The target is the WGR domain from Pleurocapsales.

Target sequence: MTTYNLHLWKSASWKKETRYYNCQLQQNLFGDWIIVRSWGAQSSKRGRTMEQVCDSYTSACSAFQGVAKRRIAREYQLVTKQEY

Starting nanobody, numbered sequentially along the chain: QVQLVESGGGLVQPGGSLRLSCAASGITISDNNMGWYRQAPGKQRELVARSRVDGSTTYADSVKGRFTISRDNDKSTVYLQMNSLKPEDTAVYYCNIVAFDPSTYLPKYSWGQGTQVTVSS

Predicted structure:
Amino acid sequence: MTTYNLHLWKSASWKKETRYYNCQLQQNLFGDWIIVRSWGAQSSKRGRTMEQVCDSYTSACSAFQGVAKRRIAREYQLVTKQEY
Amino acid sequence: QVQLVESGGGLVQPGGSLRLSCAASGITISDNNMGWYRQAPGKQRELVARSRVDGSTTYADSVKGRFTISRDNDKSTVYLQMNSLKPEDTAVYYCNIVAFDPSTYLPKYSWGQGTQVTVSS
Repeated sequence: MTTYNLHLWKSASWKKETRYYNCQLQQNLFGDWIIVRSWGAQSSKRGRTMEQVCDSYTSACSAFQGVAKRRIAREYQLVTKQEY
Repeated sequence: QVQLVESGGGLVQPGGSLRLSCAASGITISDNNMGWYRQAPGKQRELVARSRVDGSTTYADSVKGRFTISRDNDKSTVYLQMNSLKPEDTAVYYCNIVAFDPSTYLPKYSWGQGTQVTVSS
């Protein structure tokens, strides 16, 4: 039985000037924990999206925290933070 | 807990040089932006120099070409080399570090107690 733990899913969004950065911690169709990152310029349709499959929920949380730390270091402003 | 201790201030003649040091404890500086600020009597604290994790730097226009910020991650220390000092550089100089707050995802700023720099004949 594939179990989806939606209450553990997380997302956050940041901006800096005209740039954006989004990160989502969620599960794929197989229930694997994944990190989905997307970034680019708000005025462009050429943003990037990358998906990373993680070994565990704990590993996904660590990756999510690492993204957030890098946004602070790069002086992005937090726009939204969603944790169920 | 994060602690920052500045040192290296003093009295110097115009045209002289000083090197300020800021030793950090309770935090690893390699992952955190750090900076130097100064406050002259009757004025607001202003940014002097910033050193970022990615190696980039920012300087106030009034100090460009005269001041250099640098860091030594092994010694958990950030430096401000101040050359060609002018009387208008007289101020208390403060070091800061910008940490990540995991509960809010916002920056948390920590400051030192400051070191006095006086440039006078």

All structures and binding outcomes described here are computed rather than measured.

The first trial makes the substitution Thr104Val in the nanobody's CDR3, and predicted binding is greatly reduced. Threonine only grazes target Leu78 and Lys81, yet replacing its hydroxyl with a methyl leaves no reliable bound arrangement. Such light contacts do not explain the loss, and the starting design remains the baseline.

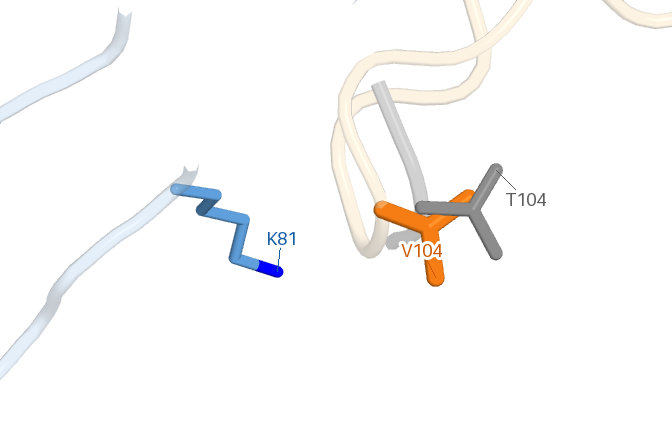
Thr104Val near target Lys81, with the old side chain in gray, the new one in orange and target residues in blue. Here and below, any dashes link polar atoms that lie close in one sampled model; a bond that most other predictions lack is treated as absent in the text.

With Tyr105Ile, at the next CDR3 position, the design comes out ahead in the prediction. Tyrosine lies against target Phe64, Ala68, Leu78 and Lys81; isoleucine gives up Phe64 and keeps the others. The backbones of binder Pro102 and Thr104 also gain hydrogen bonds to target Gln65 and Lys81, respectively. This largely hydrophobic patch may prefer a side chain without a polar tip. Ile105 joins the baseline.

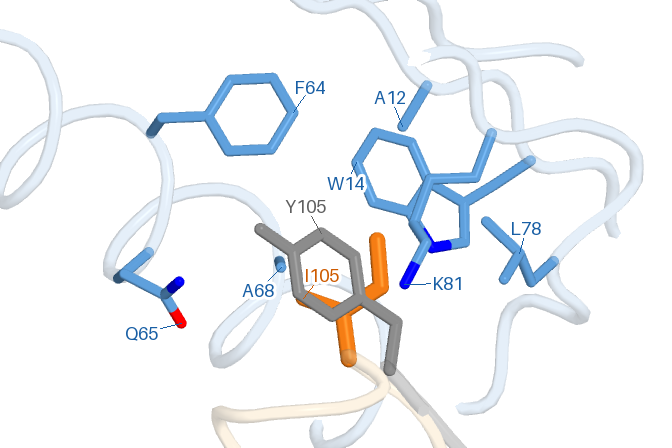
Tyr105Ile among target residues including Phe64, Ala68, Leu78 and Lys81.

Thr104Val, now tried alongside Ile105, gives a poorer predicted binder. The backbone hydrogen bond from position 104 to target Lys81 survives. However, binder Pro102 trades its hydrogen bond to target Gln65 for simple packing, and binder Asp31 loses a contact with target Lys69. These indirect changes suggest that threonine influences how the loop sits.

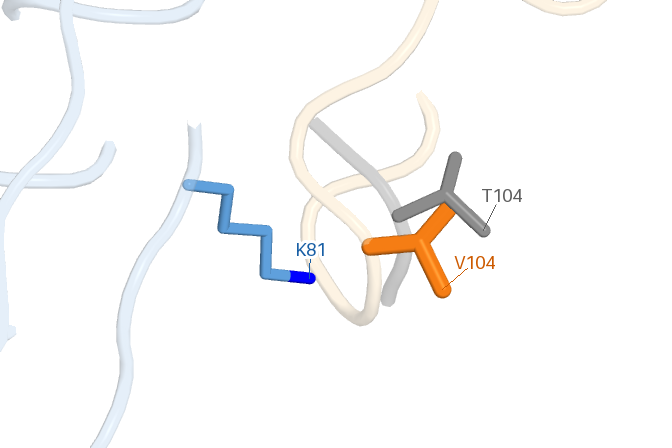
Thr104Val in the Ile105 design, beside target Lys81.

In CDR1, Asn33Lys is predicted to destabilize the complex severely. Asparagine rests against target Ala73 and hydrogen-bonds to its backbone, whereas the lysine variant cannot be placed with confidence. A long, charged side chain is probably ill suited to a short-range bond with the main chain.

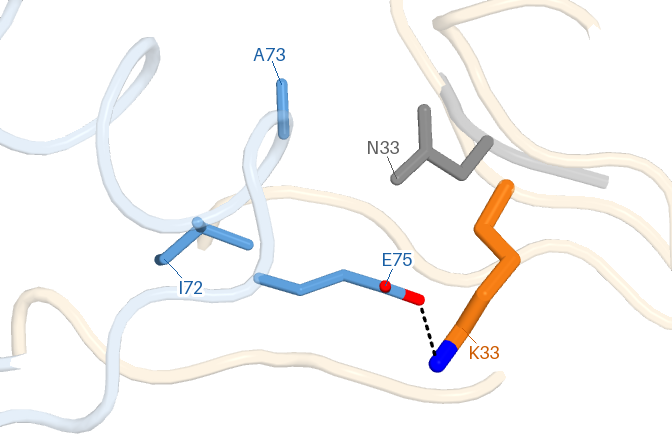
Asn33Lys with target Ile72, Ala73 and Glu75.

The substitution Thr104Ser comes out behind in the prediction. Like valine, serine preserves the backbone bond to target Lys81, while binder Pro102 loses its bond to target Gln65. Serine retains threonine's hydroxyl and valine its branched shape, so the loop appears to benefit from having both.

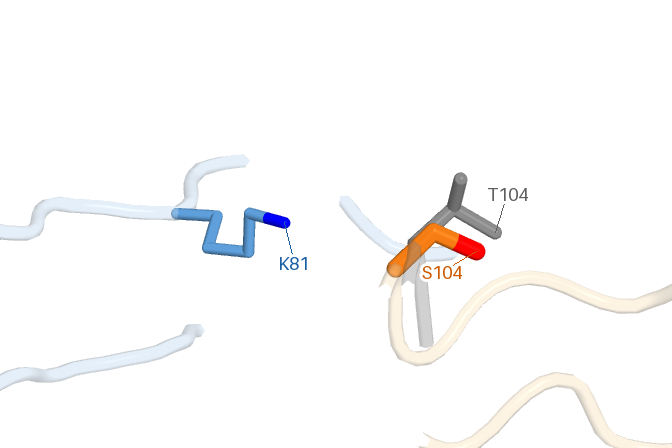
Thr104Ser beside target Lys81.

Asn33Gly is expected to reduce affinity sharply. Glycine has no side chain to touch target Ala73 or bond to its backbone, and no dependable pose emerges. Taken with the lysine result, this points to a need for asparagine's particular reach and hydrogen bonding.

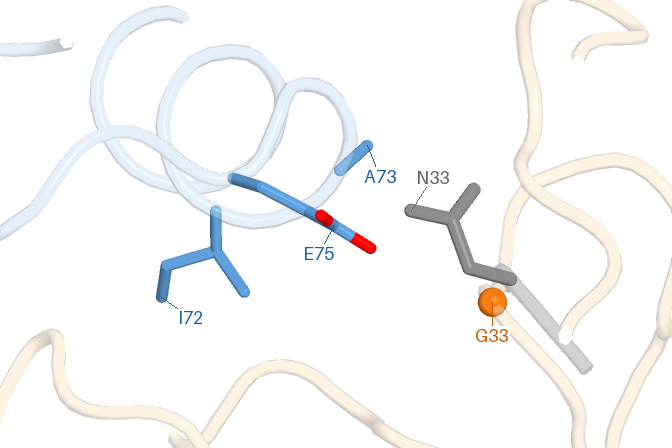
Asn33Gly with target Ile72, Ala73 and Glu75.

Predicted binding is improved by Phe100Leu in CDR3. In the baseline, phenylalanine spans Gln65, Ala68, Lys69 and Ile72 on a target helix, and leucine keeps all but Lys69. A smaller, more flexible hydrophobic group may fit the helical surface more comfortably than a flat ring. The baseline now carries both Leu100 and Ile105.

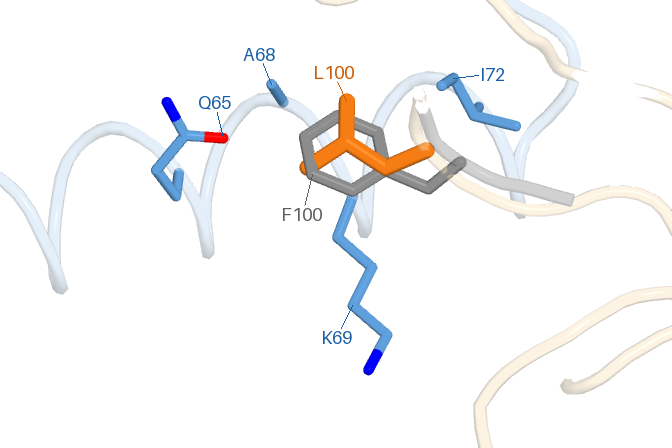
Phe100Leu against target Gln65, Ala68, Lys69 and Ile72.

The CDR2 substitution Arg52Tyr yields a far poorer predicted binder. Arginine lies along Glu75, in a target loop, and forms a salt bridge with it. Tyrosine cannot supply the positive charge, which probably contributes to the lack of a credible bound pose.

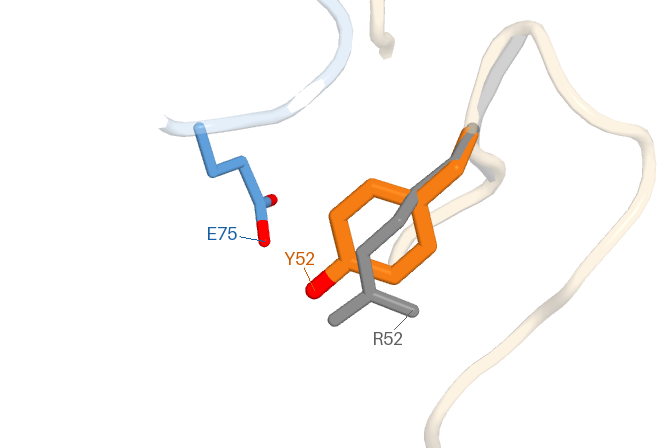
Arg52Tyr near target Glu75, with the variant superimposed on the earlier design's pose.

Ala99Ser, in CDR3, leaves predicted binding essentially unchanged. Both residues merely brush target Ile72, so the added hydroxyl seems to have little to gain or disturb. The baseline keeps alanine.

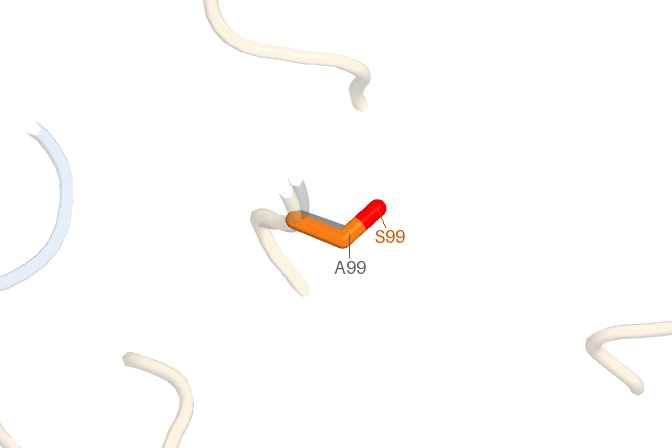
Ala99Ser, with no target residue close enough to be drawn.

With Val53Leu in CDR2, the design falls far behind in the prediction. Valine and leucine both sit against target Ala73, so the contacts alone do not account for the difference. One possibility is that the longer side chain crowds a closely fitted spot, where binder Asn33 also meets the target.

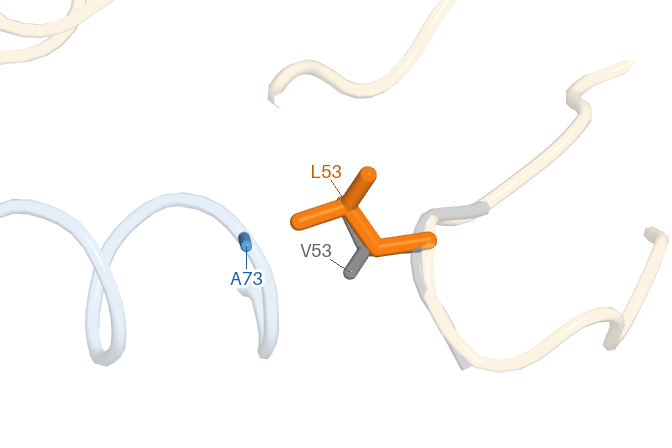
Val53Leu against target Ala73.

The next trial, Ile105Phe, comes out about level in the prediction. Phenylalanine keeps isoleucine's contacts with target Ala68, Leu78 and Lys81 and extends to Ala12, Trp14, Phe64 and Gln65. Meanwhile, target Gln65 loses its contact with binder Leu100 and its hydrogen bond with binder Pro102. The gains and losses may cancel. Evidently the site can accommodate a nonpolar ring, but wider coverage brings no net advantage, and Ile105 stays.

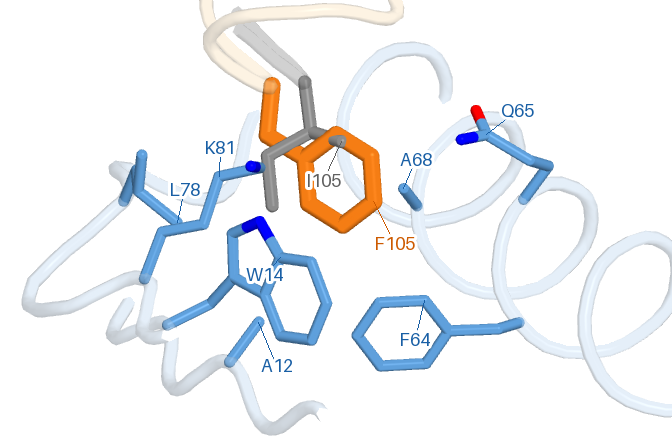
Ile105Phe with target Ala12, Trp14, Phe64, Gln65, Ala68, Leu78 and Lys81.

Leu106Lys, also in CDR3, greatly reduces predicted binding. The binder's leucine makes a hydrophobic contact with Leu78 on a target strand, while the lysine variant finds no convincing placement. Bringing a charge against this nonpolar side chain would probably cost hydration with little in return.

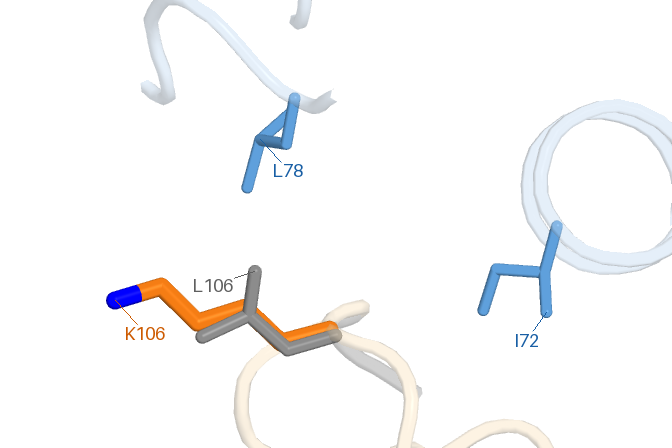
Leu106Lys near target Ile72 and Leu78.

Predicted binding is about the same after Pro102Leu in CDR3. The backbone hydrogen bond to target Gln65 gives way to packing between leucine and that residue. The bond therefore appears replaceable, and its loss may not be the whole explanation for the results at position 104. Proline is retained.

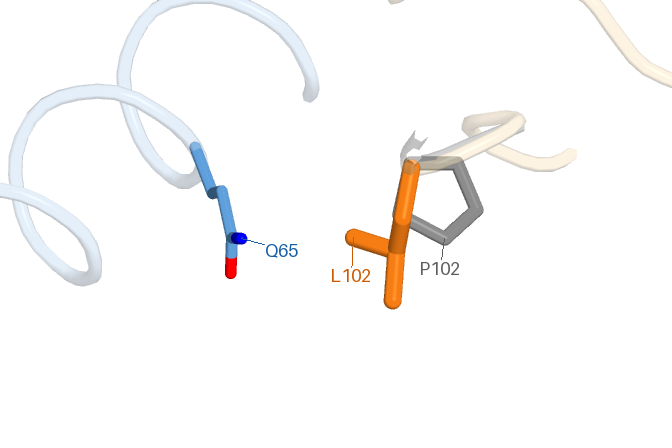
Pro102Leu beside target Gln65.

In CDR2, Arg50Ser is predicted to destabilize the complex strongly. This arginine forms a salt bridge with target Glu75 in the starting design but makes only marginal contact with it in the baseline. Even so, the serine variant has no reliable pose. The direct contact is too slight to explain this; arginine may contribute longer-range attraction or support neighboring binder residues.

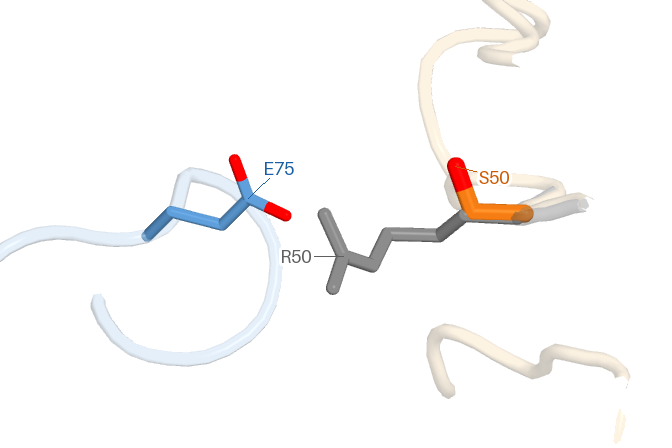
Arg50Ser near target Glu75, with the variant superimposed on the earlier design's pose.

Ile105Asp comes out far behind in the prediction. Isoleucine nestles against target Ala68, Leu78 and Lys81, but with aspartate the complex cannot be modelled confidently. Although the lysine might seem a natural partner for an acid, the surroundings are mostly nonpolar, and burying a carboxylate there is likely to be costly.

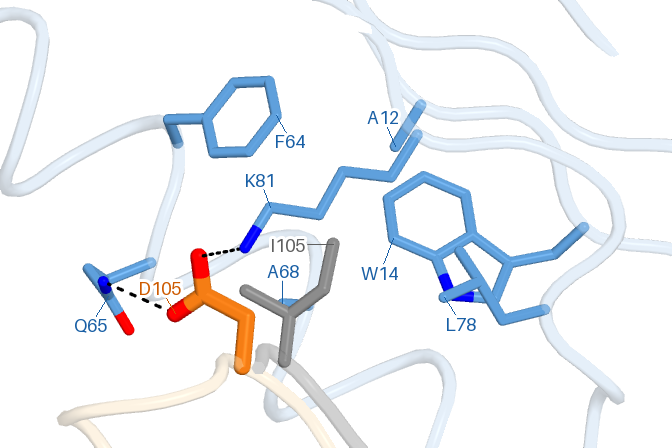
Ile105Asp among target residues including Phe64, Ala68, Leu78 and Lys81.

The substitution Arg52Ser is expected to reduce affinity. Serine scarcely reaches target Glu75, so both the salt bridge and the packing disappear. The predicted penalty is smaller than with tyrosine, suggesting that losing the charge is harmful and that a bulky ring in its place adds a problem of fit.

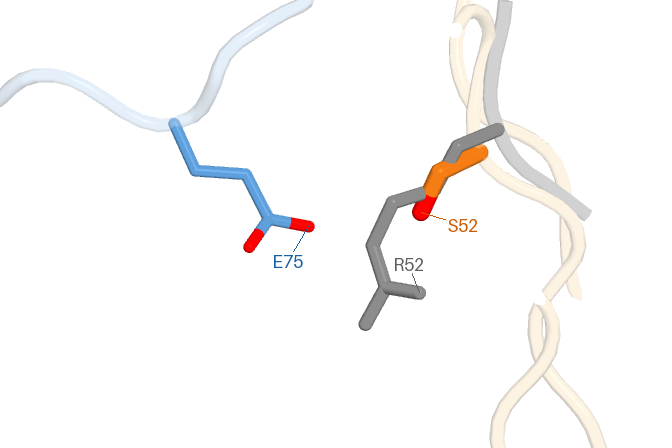
Arg52Ser near target Glu75.

Asn32Glu, in CDR1, makes a poorer predicted binder. Asparagine is only just in contact with target Lys69, whereas glutamate forms a salt bridge with it, so the contacts would suggest the opposite result. Binder Asp31 already pairs with that lysine, and a second acid beside it may add more repulsion and desolvation cost than attraction.

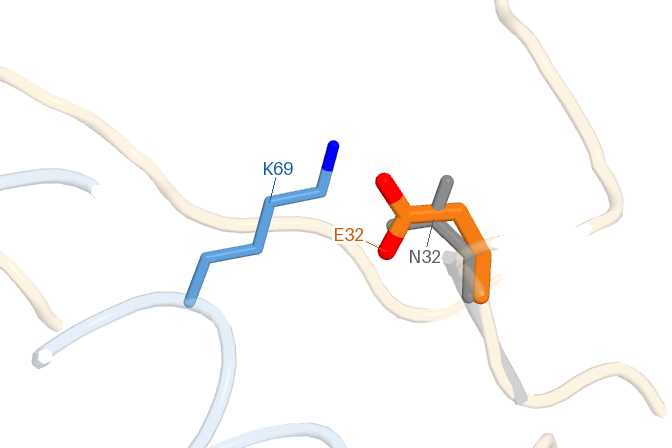
Asn32Glu beside target Lys69.

The best design overall carries Tyr105Ile and Phe100Leu. It is a far better predicted binder than the starting nanobody, although confidence in its modelled interface is only moderate.

Final sequence: QVQLVESGGGLVQPGGSLRLSCAASGITISDNNMGWYRQAPGKQRELVARSRVDGSTTYADSVKGRFTISRDNDKSTVYLQMNSLKPEDTAVYYCNIVALDPSTILPKYSWGQGTQVTVSS

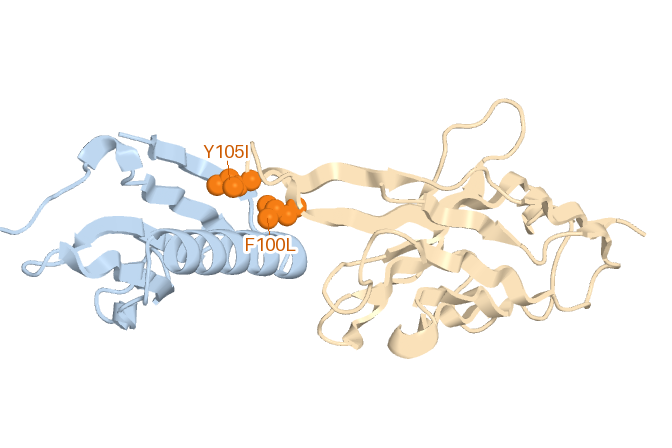
The whole final complex, with the target in pale blue, the binder in pale orange and the side chains that differ from the start as orange spheres.

For this target, the predictions favor a hydrophobic CDR3 laid across the helical residues Ala68 and Ile72 and the strand residue Leu78. Leucine is preferred to phenylalanine at binder position 100, and position 105 takes isoleucine or phenylalanine. Binder Leu106 covers target Leu78, while binder Pro107, which is not varied, meets target Ile72. Position 104 does best with threonine, and the backbone of binder Ser103 hydrogen-bonds to target Lys81. Positions 99 and 102 tolerate the alternatives tried.

Around target Ala73 and Glu75, the predictions favor close fit and complementary charge: Asn33 to bond with the target backbone, a compact Val53, and Arg52 for the salt bridge, with Arg50 kept nearby. Binder Asp31 supplies an acidic partner for target Lys69.

The changes to avoid, on these predictions, are charged residues in the hydrophobic contacts at binder positions 105 and 106, loss of either arginine, a longer or absent side chain at 33, extra bulk at 53, and a second acid at 32. More contacts need not mean stronger predicted binding, and a residue that hardly meets the target may still be worth keeping.